Client: The target is a CBS domain-containing protein from Nitrososphaeria: MHDDKTTSVTSIMTPPPHETADRSDNVDTIIRTMTMKNKGSVVILNELKHPVGIITERDIVRRLVFESKDPKLTFVSEIMSSPLISLNDDAYIYDAAFVMTKYSIRRLPIIKDNILLGIVTATDLARRMYEENRKDPCLHAIARARFLEKTA

The starting minibinder is: EKILFIFFKIFQFILFAVKFIKALKEQLKNGDDDDDDEDLEELIEKFQEWLKELIEALEEMIKEEDDDDGQ

Co-folded model of the target and the binder:
């Protein structure tokens, strides 16, 4: 179906720079970043610059606004999603698809040695799975055989 | 043996892809939206149509095997 080398998460991930914030920042800073950069999520780093969490717009609605918290007085660490769900750089795209399905997420950080290497999105993953397999010699032959049967 | 292995891998791919696409469609419905995912919705439709065609082709191949036995 496909070559393992062509299916690595690193071949489809979006590389840096990515929007990040410190876990000691206040949520107001994150909201400004999301709004100004038109980003739906921000990866949260600890003091050593290691990725430790993620905040999405949905987290802000559910954990800040619904709870009537003041964004200027609430630390990012209080509402972020942790522990961070991520994959290593040696993972395959099918591993990423499984994790996205299991945890109902559409953005998956790729981390090696506590460094954010990139983010795989559901769009990148779906595009690669569709394009790679549509051109697979085996699947192509099956589709061609059906075409010939229809025209005979 | 080799042909059976190929069919097994195709079946596994189809099952996995259908589940993944279904999960994404549910997330898009419930979600919300976010950024720019008009591209994702269009891609899902193309992928889903292609999977449908692949499934139909496999079903035709299996049906032809049964028809040979029924002769």
């Amino acid at each position: 179906m496909h070559d393992d080398k062509t299916t690595s998460v690193t071949s489809i991930m979006t590389p840096p720079p990515h929007e990040t914030a410190d876990r000691s920042d206040n949520v107001d800073t994150i909201i400004r970043t999301m709004t100004m950069k038109n980003k739906g999520s921000v990866v949260i780093l600890n003091e050593l610059k290691h990725p430790v969490g993620i905040i999405t717009e949905r987290d802000i609605v559910r954990r800040l606004v619904f709870e009537s918290k003041d964004p200027k007085l609430t630390f990012v660490s209080e509402i972020m999603s942790s522990p961070l769900i991520s994959l290593n750089d040696d993972a395959y795209i099918y591993d990423a698809a499984f994790v996205m399905t299991k945890y109902s997420i559409r953005r998956l950080p790729i981390i090696k040695d506590n460094i954010l290497l990139g983010i795989v999105t559901a769009t990148d993953l779906a595009r690669r799975m569709y394009e790679e397999n549509r051109k697979d010699p085996c699947l192509h032959a099956i589709a061609r055989a059906r075409f010939l049967e229809k025209t005979a | 043996e080799k042909i059976l292995f190929i069919f097994f891998k195709i079946f596994q791919f189809i099952l996995f892809a259908v589940k993944f696409i279904k999960a994404l469609k549910e997330q898009l419905k419930n979600g919300d939206d976010d950024d720019d995912d008009e591209d994702l919705e269009e891609l899902i439709e193309k992928f889903q149509e292609w999977l449908k065609e692949l499934i139909e082709a496999l079903e035709e191949m299996i049906k032809e095997e049964d028809d040979d036995d029924g002769q």

Consultant: All structures and binding effects here come from computer prediction, not from laboratory measurement.

Client: Take Asp32Pro/Asp39Glu in the binder. Asp32, in the loop, grazes the target's Arg106, while Asp39, in the second helix, has no steady partner.

Consultant: Predicted binding is improved, making this mutant the reference. Pro32 has no lasting contact, but Glu39 lies against the target's Thr123 and forms a salt bridge with Arg127. Its longer reach probably helps, though proline may also stiffen the loop.

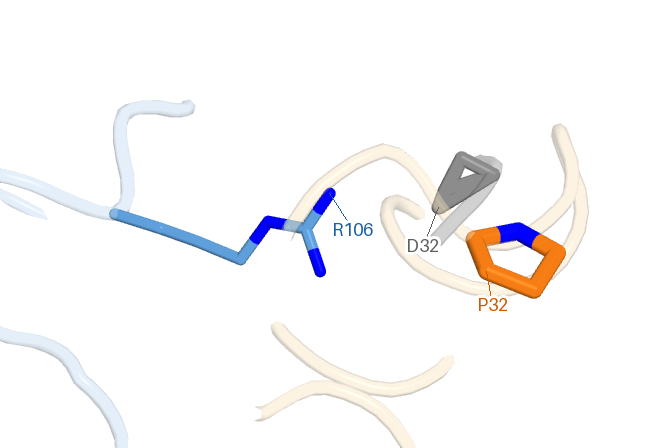
Asp32Pro near Arg106, with the old side chain gray, the new one orange and target residues blue. In every panel, a dashed line is a polar contact in that particular model; the text follows the consensus of the predictions, so the two can differ.

Client: What about Leu54Asp/Glu56Lys, in the second helix? Leu54 touches the target's Leu139 and Ile142, and Glu56 pairs with its Arg146.

Consultant: It scores far below the reference, and no reliable binding position emerges. A charge against hydrophobic residues and a lysine facing arginine could both be costly.

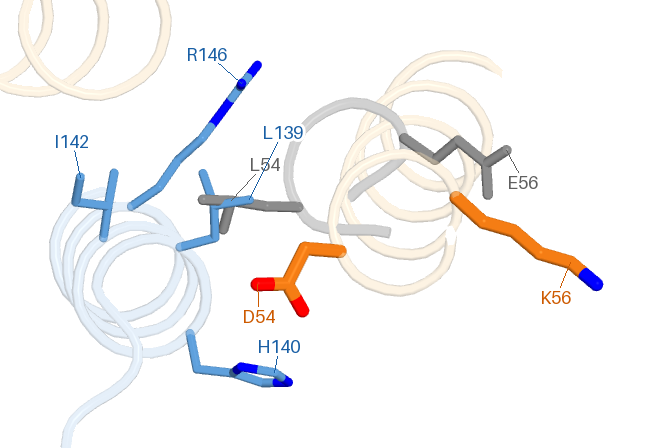
Leu54Asp/Glu56Lys beside the target's Leu139, Ile142 and Arg146.

Client: And Asp37Tyr/Leu43Asn/Glu53Arg, along that helix? Asp37 pairs with the target's Arg106, Leu43 rests on Ala126 and Arg127, and Glu53 brushes Arg146.

Consultant: Predicted affinity is much lower, with the binder's placement uncertain. Losing a salt bridge, making a packing residue polar and bringing like charges together are all plausible causes.

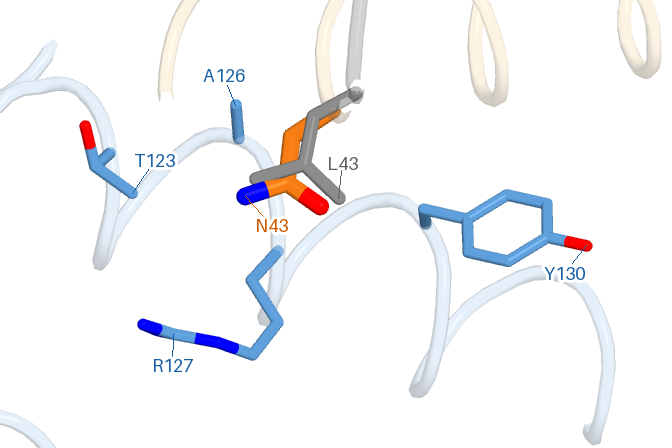
Leu43Asn by the target's Ala126 and Arg127.

Client: How does Ala23Leu/Ala57Leu fare? Ala23, in the first helix, meets the target's Thr101; Ala57, in the second, meets Arg146.

Consultant: The mutant is inferior by the score and has no dependable docking. One or both sites may lack room for leucine.

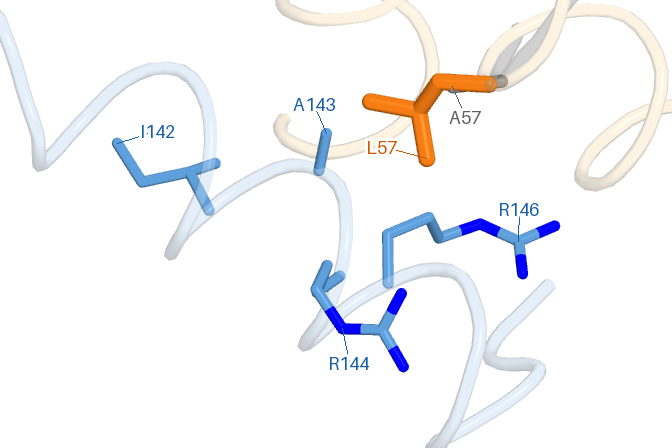
Ala57Leu near the target's Ile142, Ala143 and Arg146.

Client: What does Leu40Tyr do? Leu40, early in the second helix, sits against the target's Ala122.

Consultant: Predicted binding is sharply reduced. The modelled complex is too uncertain to read, but a large ring with a polar tip probably fits poorly where leucine sits.

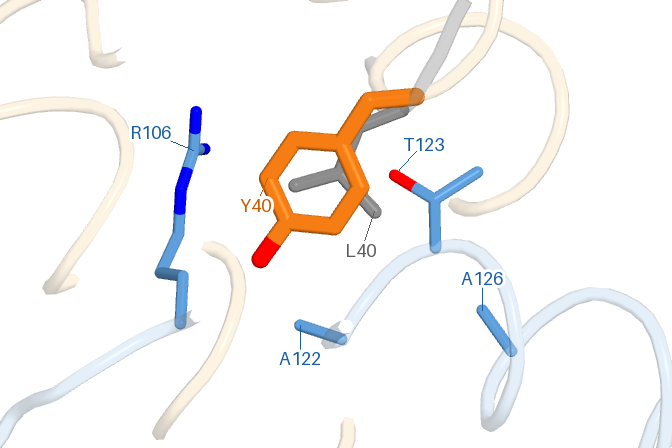
Leu40Tyr among the target's Arg106, Ala122, Thr123 and Ala126.

Client: And Phe13Leu? This first-helix ring touches the target's Tyr94, Asn133 and Leu139.

Consultant: That scores below the reference, without a trustworthy arrangement of the chains. Leucine is hydrophobic too, so the ring's size and flat shape seem to matter.

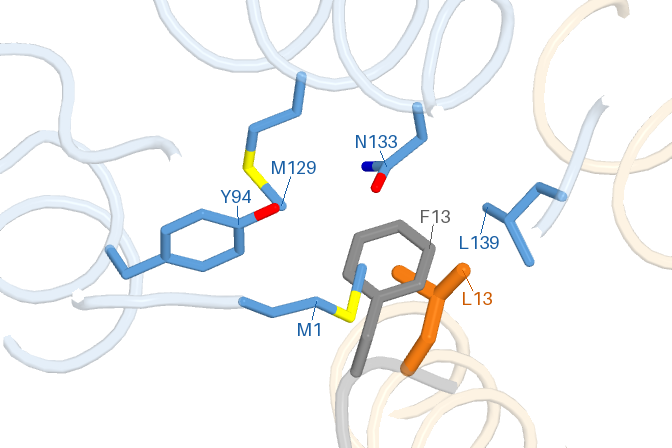
Phe13Leu by the target's Tyr94, Asn133 and Leu139.

Client: Consider Asp34Glu/Leu43Ile. Asp34, in the loop, pairs with the target's Arg107, and Leu43 lies on Ala126 and Arg127.

Consultant: Predicted affinity is higher, and both substitutions enter the reference. Glu34 keeps its salt bridge and also reaches the target's Arg106, while Ile43 retains leucine's partners. Extra reach or a snugger shape could be responsible.

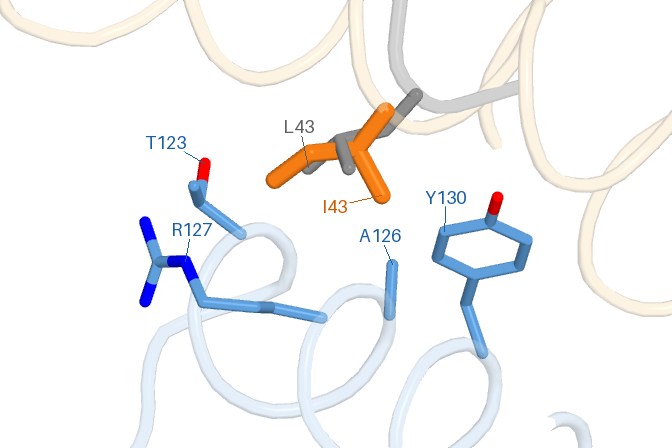
Leu43Ile against the target's Ala126 and Arg127.

Client: What of Ile10Gln/Gln27Arg/Ile43Leu? In the first helix, Ile10 touches the target's Met1, Leu139 and Ile142, and Gln27 touches Ser104, Ile105 and Arg106. Ile43 sits on Ala126 and Arg127.

Consultant: Predicted binding is reduced. Arg27 hydrogen-bonds to the backbone of the target's Ser104 but approaches the like-charged Arg58. Gln10 puts a polar group against hydrophobic residues, and Leu43 adds contact with the target's Tyr130. Repulsion or mismatched polarity may outweigh the gains.

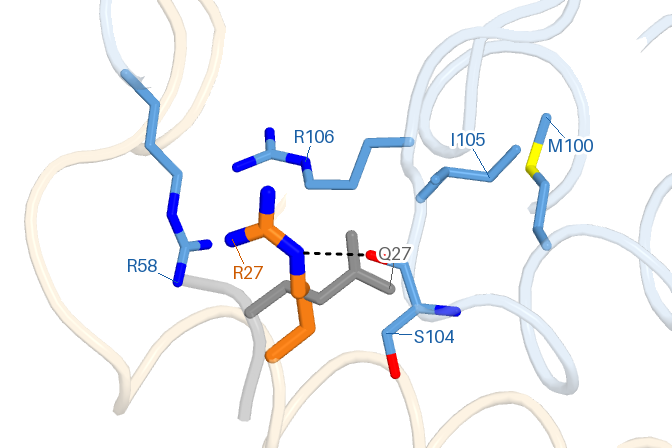
Gln27Arg near the target's Arg58, Ser104 and Arg106.

Client: And Gly31Tyr/Ile43Gln? Gly31, in the loop, skims the target's Arg58, while Ile43 covers Ala126 and Arg127.

Consultant: By the score it is inferior. Tyr31 leans on the target's Arg58, and its backbone hydrogen-bonds to Arg106. However, Gln43 and the binder's Phe20 both lose the target's Ala126, so weaker hydrophobic packing is a likely cause.

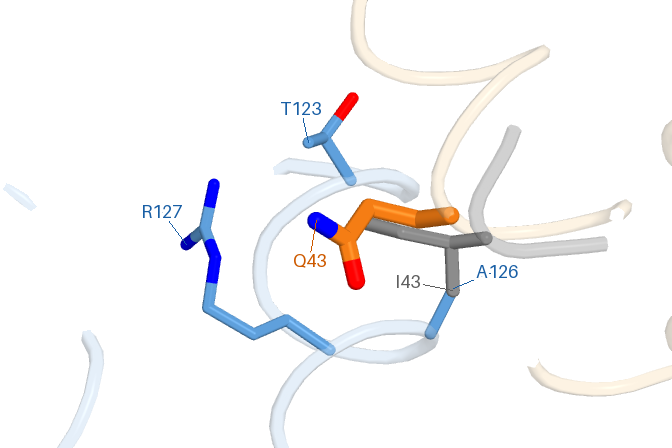
Ile43Gln beside the target's Thr123, Ala126 and Arg127.

Client: What happens with Ala17Asn? Ala17, in the first helix, has no steady target contact.

Consultant: The mutant scores above the reference and replaces it. Asn17 hydrogen-bonds to the target's Asn133, an amide partner that alanine's side chain cannot engage this way. Neighboring contacts shift too, so the bond may be only part of the reason.

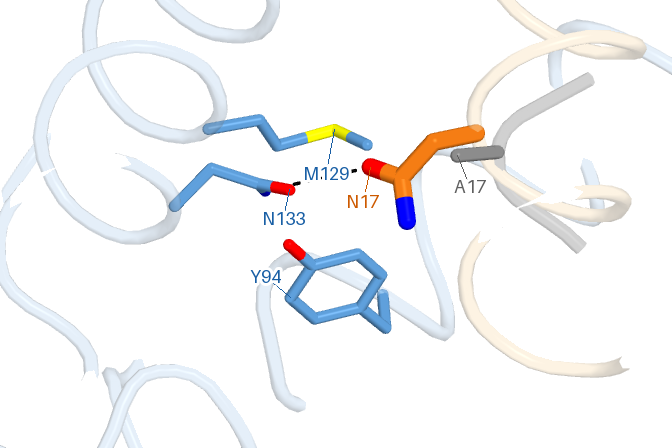
Ala17Asn near the target's Tyr94, Met129 and Asn133.

Client: And Met61Ile? Met61, late in the second helix, rests on the target's Ile142.

Consultant: Predicted binding is essentially unchanged, so Met61 stays. Ile61 only grazes that partner, suggesting a forgiving position. The binder's Asn17 also loses its hydrogen bond, which cautions against overrating it.

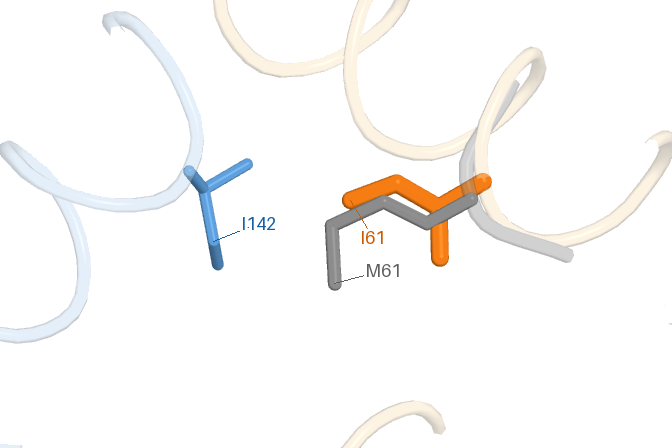
Met61Ile next to the target's Ile142.

Client: How about Leu24Ile/Gly31Tyr? Leu24, in the first helix, touches the target's Ala122, and Gly31 lightly brushes Arg58 and Arg106.

Consultant: It scores about level with the reference, and neither is kept. Ile24 makes only glancing contacts, while Tyr31 lies against the target's Arg58 and Arg62 and bonds through its backbone to Arg106. The effects may cancel, or both be small.

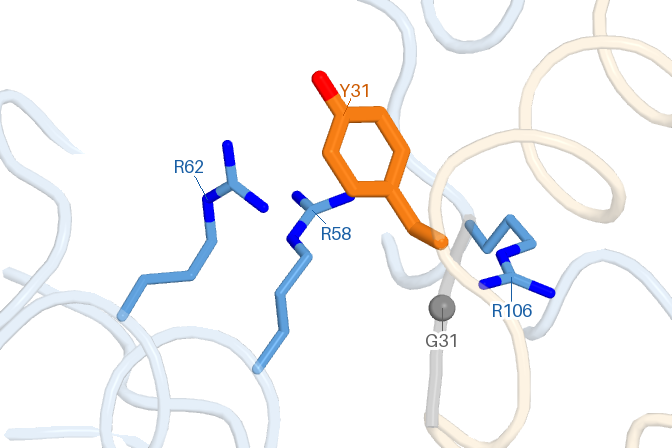
Gly31Tyr by the target's Arg58, Arg62 and Arg106.

Client: Take Ala23Asn/Lys46Pro/Trp50Asp. Ala23 touches the target's Thr101. In the second helix, Lys46 touches Tyr130, and Trp50 spans Tyr130, Asn133, Arg134 and Ala143.

Consultant: This mutant is superior by the score and becomes the reference. Asn23 adds a hydrogen bond to the target's Ser104, Pro46 stays on Tyr130, and Asp50 trades broad packing for a salt bridge with Arg134. The polar pairings may explain it, though no substitution is isolated, and proline usually strains a helix.

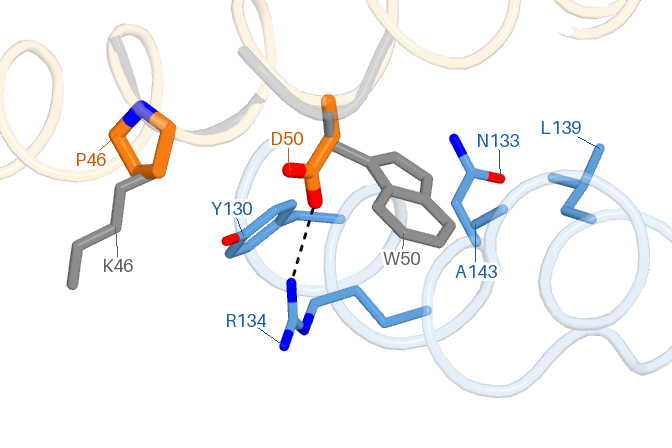
Trp50Asp/Lys46Pro near the target's Tyr130, Asn133 and Arg134.

Client: And Phe20Arg/Asp35Leu? Phe20, in the first helix, nestles among the target's Ala97, Met100, Leu125, Ala126 and Met129. Asp35, in the loop, pairs with Arg107.

Consultant: Predicted affinity is far lower, and no convincing complex forms in the model. Burying a charge in that hydrophobic pocket is probably costly, and leucine cannot keep the salt bridge.

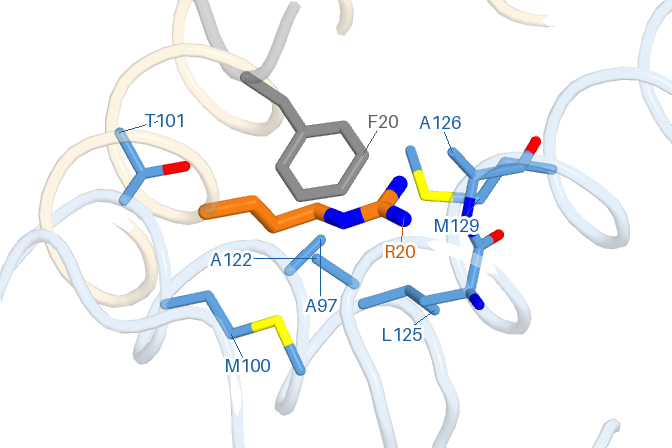
Phe20Arg, overlaid on the earlier design's pose, among the target's Ala97, Met100, Leu125 and Met129.

Client: What about Asn23Ser/Pro46Lys? Asn23 contacts the target's Thr101 and Ser104, and Pro46 its Tyr130.

Consultant: It scores below the reference. Ser23 keeps the target's Thr101 but loses the bond to Ser104, perhaps being too short. Lys46 still touches Tyr130, and the binder's Asp36 loses a salt bridge to the target's Arg107. Either substitution could be responsible.

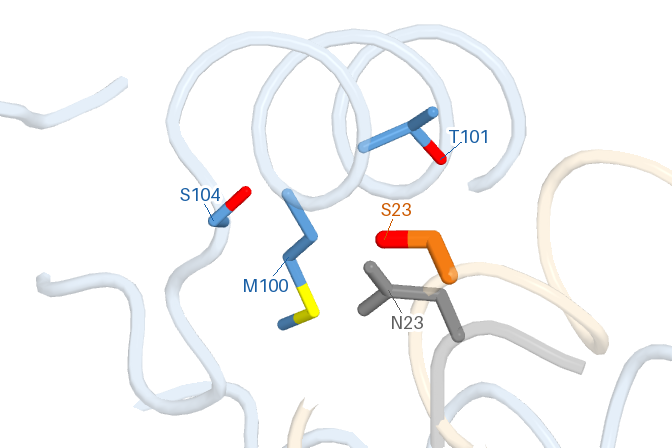
Asn23Ser beside the target's Thr101 and Ser104.

Client: And Leu24Met/Ala57Met? Leu24 lies on the target's Ala122, and Ala57 on its Arg146.

Consultant: Predicted binding is reduced. Met24 merely skims its neighbors, and Met57 finds no steady partner. With the earlier Ala57Leu, this hints that position 57 suits a small residue, although neither substitution comes alone.

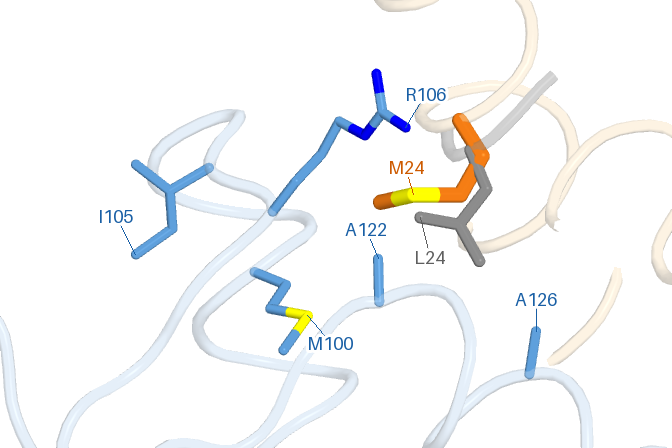
Leu24Met near the target's Met100, Arg106 and Ala122.

Client: How does Ile43Tyr/Glu56Tyr compare? Ile43 contacts the target's Thr123, Ala126 and Arg127, and Glu56 pairs with its Arg146.

Consultant: It is markedly inferior by the score. Tyr43 hydrogen-bonds to the target's Arg127 and touches Tyr130, but leaves Thr123 and Ala126. Tyr56 still touches the target's Arg146, without a salt bridge. The rings apparently cannot replace compact packing and charge pairing.

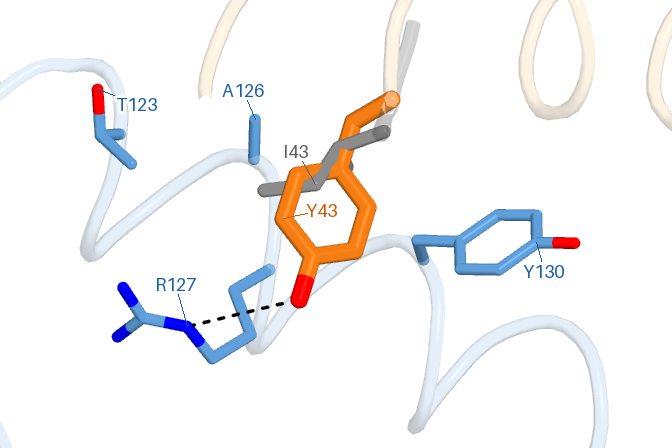
Ile43Tyr by the target's Ala126, Arg127 and Tyr130.

Client: Consider Leu28Glu/Glu34Asp/Glu60Ala. Leu28, in the first helix, grazes the target's Arg106, and Glu34 pairs with Arg106 and Arg107. Glu60, in the second, sits near the like-charged Glu149.

Consultant: Predicted affinity is much lower, even with that repulsion removed. Glu28 and Ala60 hardly touch the target. Asp34 keeps the target's Arg107 and meets Gly40 but loses Arg106, and the binder's Asp35 and Asp36 also lose salt bridges. Disruption of the loop's charge network is a likely cause.

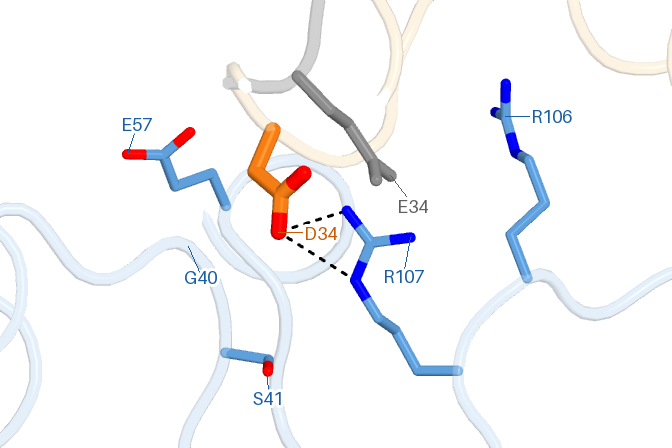
Glu34Asp near the target's Gly40, Arg106 and Arg107.

Client: And Glu53Gln/Leu54Tyr? Glu53 has a backbone hydrogen bond with the target's Arg146, and Leu54 touches Leu139 and Ile142.

Consultant: Predicted binding is improved, and both are kept. Gln53 only brushes the target's Arg146, Tyr54 holds Leu139 but not Ile142, and the binder's Phe47 gains the target's Ala126. These contacts do not clearly explain the gain.

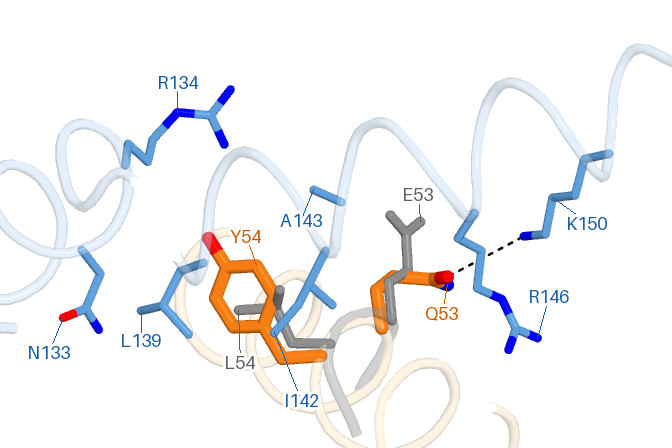
Leu54Tyr/Glu53Gln near the target's Leu139, Ile142 and Arg146.

Client: Which design is best overall?

Consultant: That last mutant, which scores far above the start and has a confidently predicted interface. It carries Ala17Asn/Ala23Asn/Asp32Pro/Asp34Glu/Asp39Glu/Leu43Ile/Lys46Pro/Trp50Asp/Glu53Gln/Leu54Tyr.

Its sequence is: EKILFIFFKIFQFILFNVKFIKNLKEQLKNGPDEDDDEELEEIIEPFQEDLKQYIEALEEMIKEEDDDDGQ

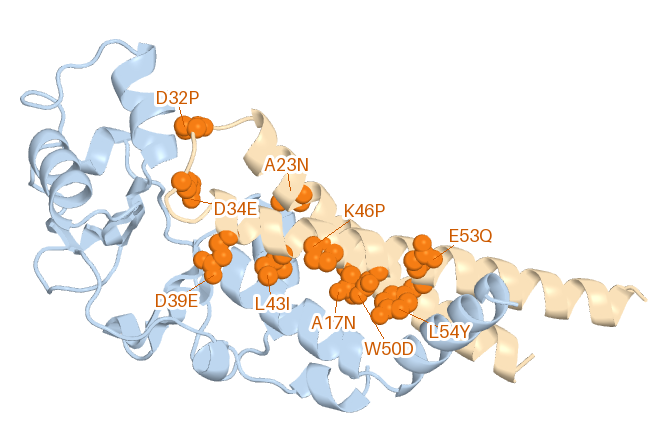
The whole final complex, with the target pale blue, the binder pale orange and side chains that differ from the start as orange spheres.

Client: What does this target want from a binder?

Consultant: The predictions favor a hydrophobic center edged with acidic and amide side chains. The binder's Phe13, Phe16, Phe20 and Phe47 cover the target surface around Tyr94, Ala97, Ala126 and Met129. Aliphatic residues at binder positions 24, 40 and 43 meet the target's Ala122, Thr123 and Ala126, while Ile10, Ile14, Tyr54 and Leu58 cover its Leu139 and Ile142.

Around that center, the target's arginines call for acids. Binder Glu34 and Asp35 through Asp37 engage the target's Arg106 and Arg107, while Glu39 pairs with Arg127, Asp50 with Arg134 and Glu56 with Arg146. Asparagines at binder positions 17 and 23 offer hydrogen bonds to the target's Asn133 and Ser104.

The predictions disfavor leucine at binder position 13, tyrosine at 40, polar or aromatic residues at 43, charges at 20 or 54, bulk at 57, and positive charges facing the arginines. Only the first two rest on single substitutions; the others are inferred from combined ones.